The starting design was a minibinder of 86 residues, largely helical, and it could not be placed against its target with any confidence. That target was a DUF1349 domain-containing protein from Lewinellaceae, possibly just one domain of it.

Target sequence: MKIRSSSARGNFKIMNGNWEVVELQFEKWYSHKAVARYRGQQIEICPKGFWSNRFEIIKNGKQIGFIKFEWKGGMVLQLEDADGQMHRYVMKPKGVLKFRFELTNEAGELLLALRADGKWYNPGMSYAIERTEQELPFDEAEFLLYCGFTARVQMQQMAA

Starting binder: DEEEEIRALVREVKRRMRRAIKRSKDGELKAALREALRLLEKRGGDFDDETLFALRELRYMMRNSPSFSSEEMKEVLRKLIELMRR

All structures and changes in binding described here were computed, not measured. Every mutation was made in the binder, and each mutant was compared with the baseline, the best design up to that point.

E72->M was predicted to be harmful. It replaced an acid in the binder's fourth helix with a flexible, nonpolar side chain. Neither version had a reliable placement, so contacts could not explain the result.

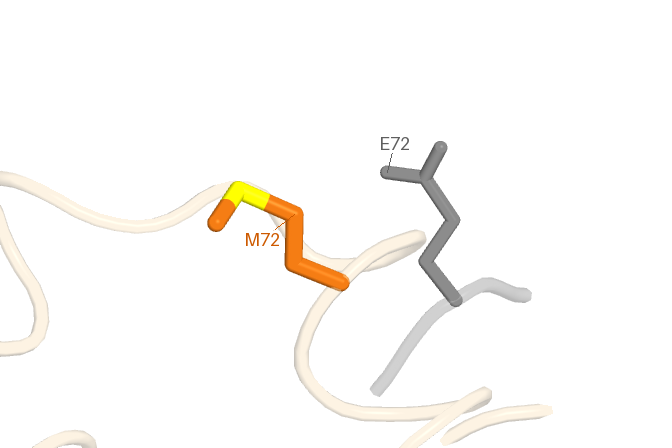
E72->M, with the old binder laid onto the new pose and no target residue near enough to draw; close-ups show old side chains in gray, new ones in orange and target residues in blue. Each close-up shows one of several predicted models, with close polar atoms joined by dashes; the text goes by what most predictions agree on, which may be fewer bonds.

E72->N also had a negative predicted effect. Asparagine kept the position polar but made it shorter and uncharged. The binder remained unsettled, leaving only a hint that glutamate suited this spot better than either substitute.

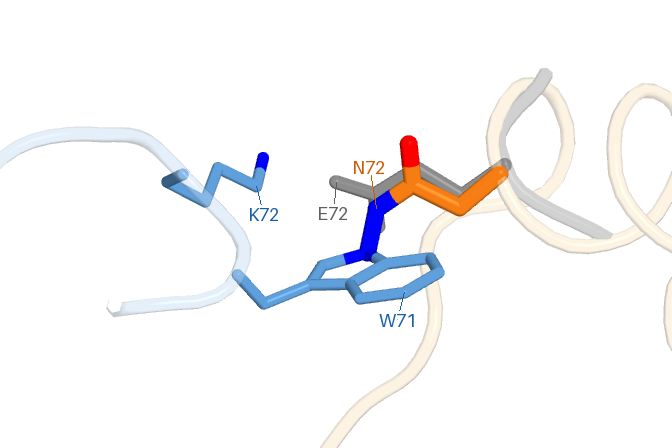
E72->N near target W71 and K72, with the old binder laid onto the new pose.

For F53->I, the predicted effect was negative. An aromatic ring in the third helix gave way to a smaller, branched side chain, again with no trustworthy contacts before or after.

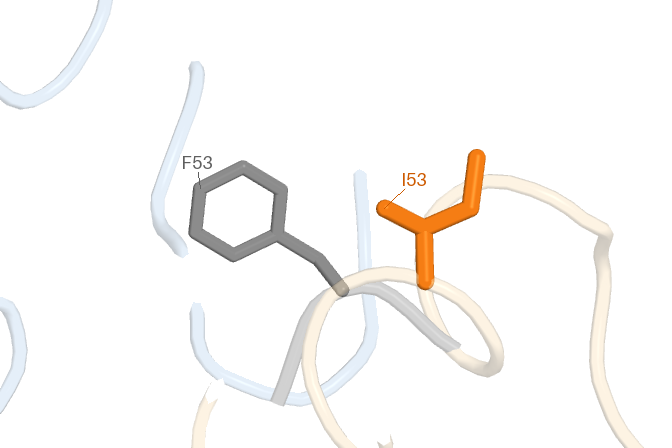
F53->I, with the old binder laid onto the new pose and no target residue close enough to show.

E57->F + Y60->F + F68->A + E71->R was predicted to be harmful. The set made the third helix more hydrophobic, removed a ring from the following loop and reversed a charge in the fourth helix. No dependable binding mode emerged, and the four effects could not be separated.

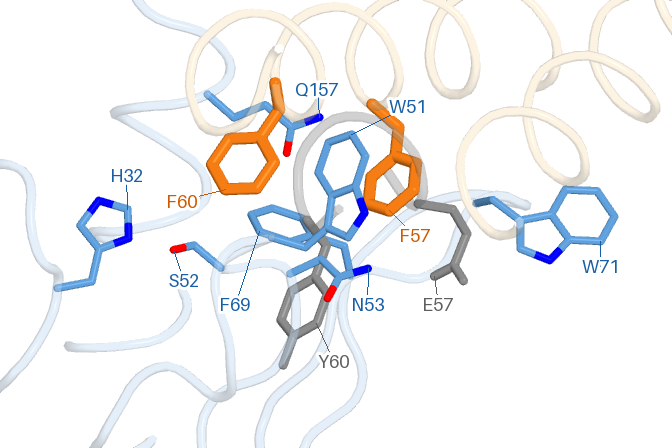
E57->F and Y60->F with target H32, W51, S52, N53, F69, W71 and Q157, the old binder laid onto the new pose.

R56->Q + F68->I was predicted to be helpful and became the baseline. The binder now had a defined position, with its third helix lying across the target. There the new Q56 hydrogen-bonded to the backbone of target Q157 and rested against that residue and A160. I68, in the loop, made no consistent contact. A shorter, neutral amide may have fitted beside the end of the target's helix more easily than arginine, though neither mutation was tested alone.

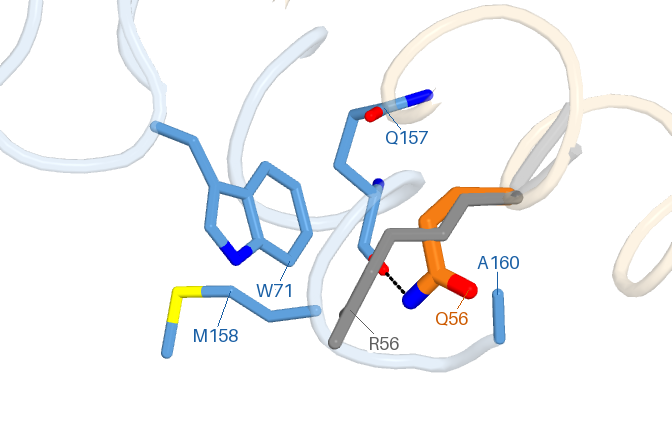
R56->Q beside target W71, Q157, M158 and A160.

E50->I + F53->I + E57->I + R63->P, all in the third helix, was predicted to be very harmful, and the defined placement disappeared. In the baseline, binder F53 had nestled among target W51, S52, N53, F55, F69, V153 and Q157. Binder E57 had hydrogen-bonded to target H32, Q156 and Q157, and R63 to the backbone of target A160, while E50 only grazed target N53. Losing the ring, losing the polar groups or putting a proline into the helix could each have contributed.

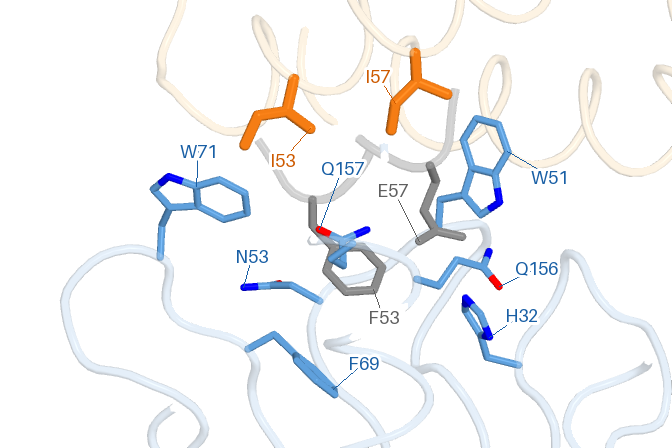
F53->I and E57->I laid onto the earlier pose, among target H32, W51, N53, F69, W71, Q156 and Q157.

With E57->K + S67->G, the predicted effect was strongly negative. Lysine reversed the charge of a residue that had hydrogen-bonded to target H32, Q156 and Q157. Binder S67 had no regular partner on the target, but glycine could have loosened its loop. The mutant had no reliable placement, and the loss could not be assigned to either mutation.

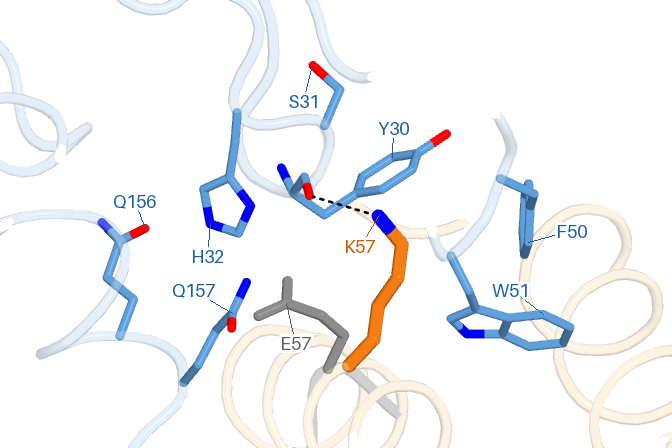
E57->K with target Y30, S31, H32, F50, W51, Q156 and Q157.

E50->S + V76->A was predicted to be harmful and left the binder's position uncertain. Binder E50 had only brushed target N53, whereas V76, in the fourth helix, had leaned on the rings of target F50 and W51. Alanine offers those rings less nonpolar surface, a plausible cause, although serine may also have weakened the third helix.

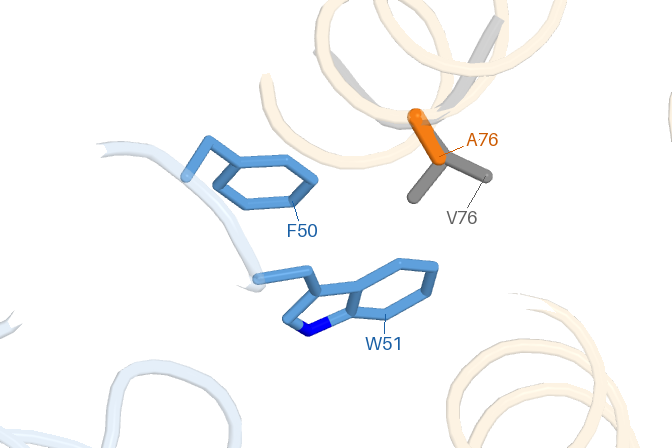
V76->A laid onto the earlier pose, next to target F50 and W51.

E72->Y had a large negative predicted effect. In this baseline, binder E72 lay against target Y30 and hydrogen-bonded to it; with tyrosine, the complex was no longer well defined. Methionine and asparagine had also fared worse here, which suggested that glutamate's combination of reach and negative charge mattered.

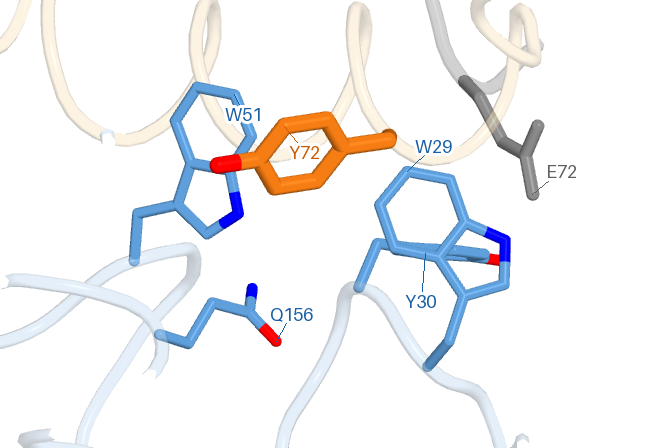
E72->Y laid onto the earlier pose, with target W29, Y30, W51 and Q156.

D49->L + A54->W was predicted to be highly harmful, with no dependable placement left. Near the start of the third helix, binder D49 had touched target E70 and W71 and hydrogen-bonded to the W71 backbone, which a leucine side chain cannot do. Binder A54 had sat directly against target W51, where tryptophan may have been too bulky. Either could account for the loss.

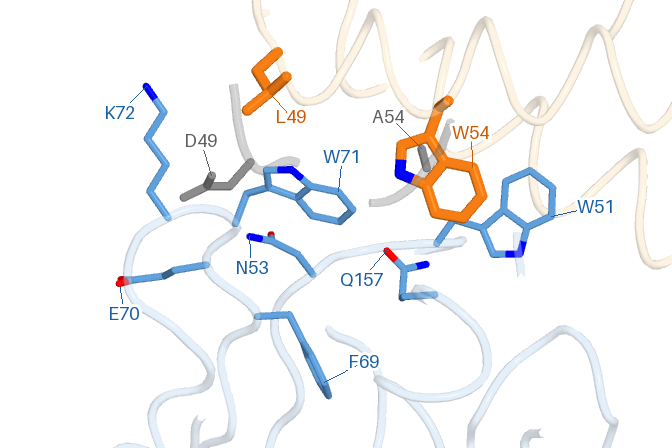
D49->L and A54->W laid onto the earlier pose, near target W51, N53, F69, E70, W71, K72 and Q157.

For D1->S + E57->K + M61->I + K79->E, the predicted effect was positive, and all four mutations entered the baseline. Where E57 had hydrogen-bonded to target H32, Q156 and Q157, K57 reached the backbone of target S31 and F50 and lay along H32 and W51. That suited lysine, whose amine can donate to backbone carbonyls while its carbon chain covers rings. Binder position 61 moved from target W29 and W51, as methionine, to Y30 and F50, as isoleucine. E79 kept the contact that K79 had with target F50 and added W51, including a hydrogen bond from its own backbone. The binder's first residue had no consistent contact in either form.

Elsewhere, binder Y60 gained a hydrogen bond to target Q156 and N64 met target W29, while F53 and V76 lost touch with target W51 and R63 lost its bond to A160. No single mutation could take the credit. E57->K had earlier been part of a much poorer mutant, so its value may depend on its neighbors, or S67->G may have caused that loss.

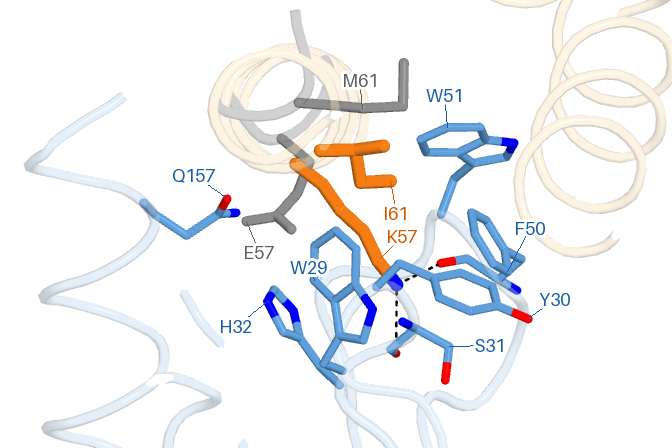
E57->K and M61->I among target W29, Y30, S31, H32, F50, W51 and Q157.

L52->K was predicted to be harmless, with about the same result as the baseline, and was not carried forward. Both side chains rested on target W71 from the third helix, presumably because lysine's carbon chain could stand in for leucine. Binder I61 picked up target W29, while Q56 lost contact with target Q157.

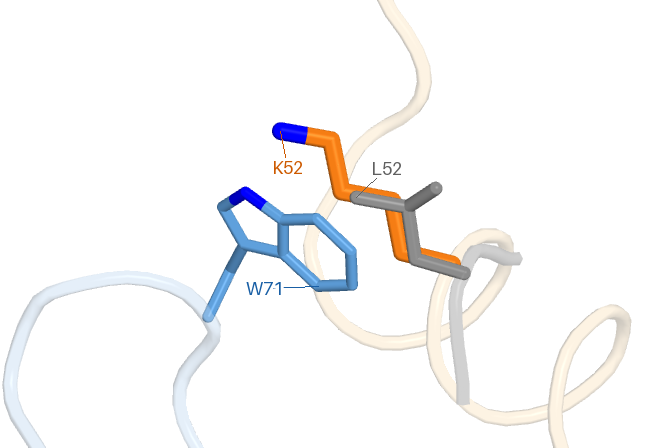
L52->K beside target W71.

The predicted effect of D49->L + L80->D was strongly negative, and the binder could no longer be placed reliably. Binder D49 had lain against target E70, and L80, in the fourth helix, against target W51. Aspartate is a poor replacement for a nonpolar side chain beside a tryptophan ring. However, both mutants carrying D49->L had fared badly, so that mutation was also suspect.

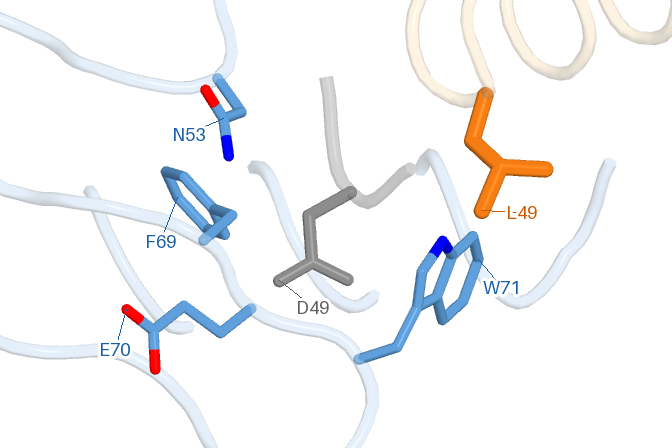
D49->L laid onto the earlier pose, with target N53, F69, E70 and W71.

F53->T + A54->G + Q56->L + E72->R was predicted to be very harmful and left no settled binding mode. Threonine removed the ring that had fitted among target F55, F69, V153 and their neighbors. Glycine took away the methyl group facing target W51 and probably destabilized the helix. Leucine replaced the amide beside target W71 and Q157, and arginine reversed the charge beside target Y30. Their individual shares were unknown.

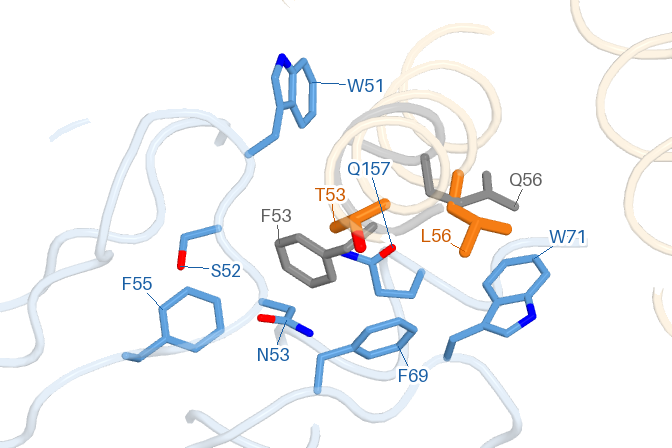
F53->T and Q56->L with target W51, S52, N53, F55, F69, W71 and Q157.

S69->P was predicted to be very helpful and gave a new baseline. In the loop before the fourth helix, serine had made no lasting contact, whereas proline settled against target Y30. Proline rings pair well with aromatic faces, and this one may also have stiffened the loop. The effect reached the binder's first helix, where I6 and L9 now met target W71 and E2 met target K72. The gain came despite lost contacts from binder E50 to target S52 and from K57 to target S31, and a lost salt bridge between binder E75 and target K28.

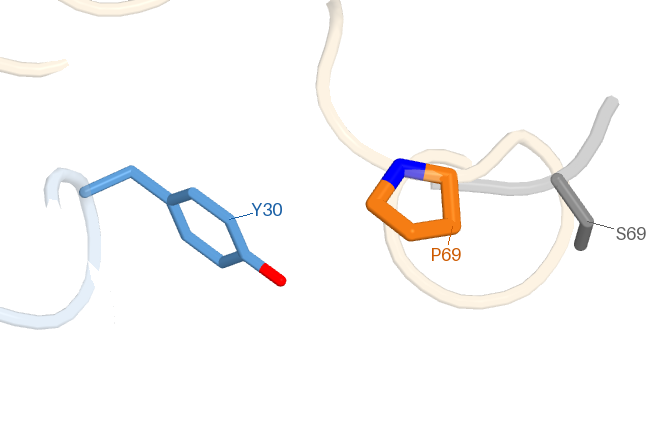
S69->P next to target Y30, with the old binder laid onto the new pose.

F53->V + E79->L had a strongly negative predicted effect, and the placement became uncertain again. Binder E79 had only skimmed target F50 and W51, while F53 was surrounded by target S52, N53, F55, F69, V153 and Q157. The missing ring was the likelier cause, consistent with every other mutant that put a smaller side chain there, though this pair did not isolate it.

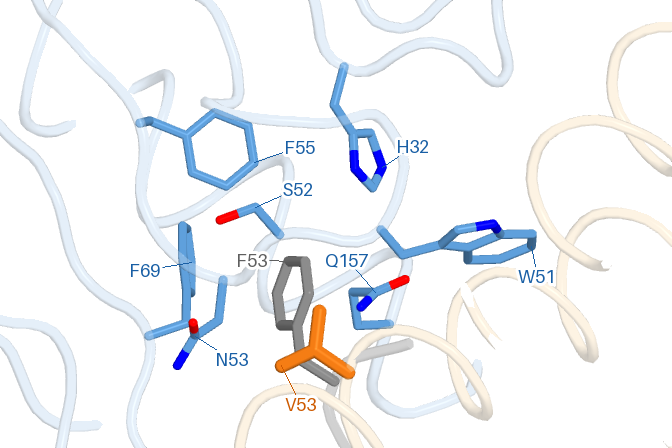
F53->V laid onto the earlier pose, among target H32, W51, S52, N53, F55, F69 and Q157.

The best design overall carried D1->S + R56->Q + E57->K + M61->I + F68->I + S69->P + K79->E. It was predicted to bind far better than the start, through a confidently modelled interface.

Final binder: SEEEEIRALVREVKRRMRRAIKRSKDGELKAALREALRLLEKRGGDFDDETLFALQKLRYIMRNSPSIPSEEMKEVLRELIELMRR

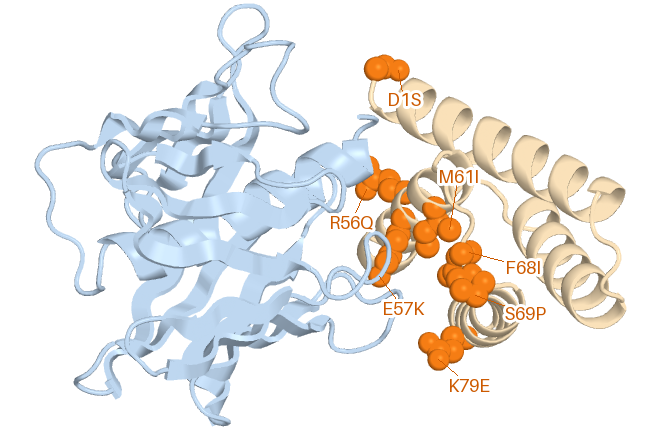
The final complex, with the target in pale blue, the binder in pale orange and side chains that differ from the start as orange spheres.

The predictions favored a binder that covered the target's aromatic loop residues and placed a ring, binder F53, against target F55, F69 and V153. Target F50 and W51 were met by nonpolar side chains: a small A54, with L58, I61, V76 and L80. Target W71 was covered by binder I6, L9 and L52, where lysine also served. At target Y30, the clearest gain came from proline at binder position 69, alongside I68 and a glutamate at 72 that hydrogen-bonded to Y30 and formed a salt bridge with target K28.

Polar side chains completed the favored interface, though mostly without individual tests. Binder Q56 lay beside target Q157, K57 reached the backbone of target S31 and F50, and Y60 bonded to target W29 and Q156. Binder R59 and R63 bonded to the backbone of target Q157 and A159, respectively.

The predictions argued most consistently against shrinking binder F53 or replacing E72. On weaker evidence from combined mutations, they also disfavored leucine at 49, a much larger or smaller residue at 54, alanine at 76, an acid at 80, proline within the third helix and glycine at 67 in the loop after it.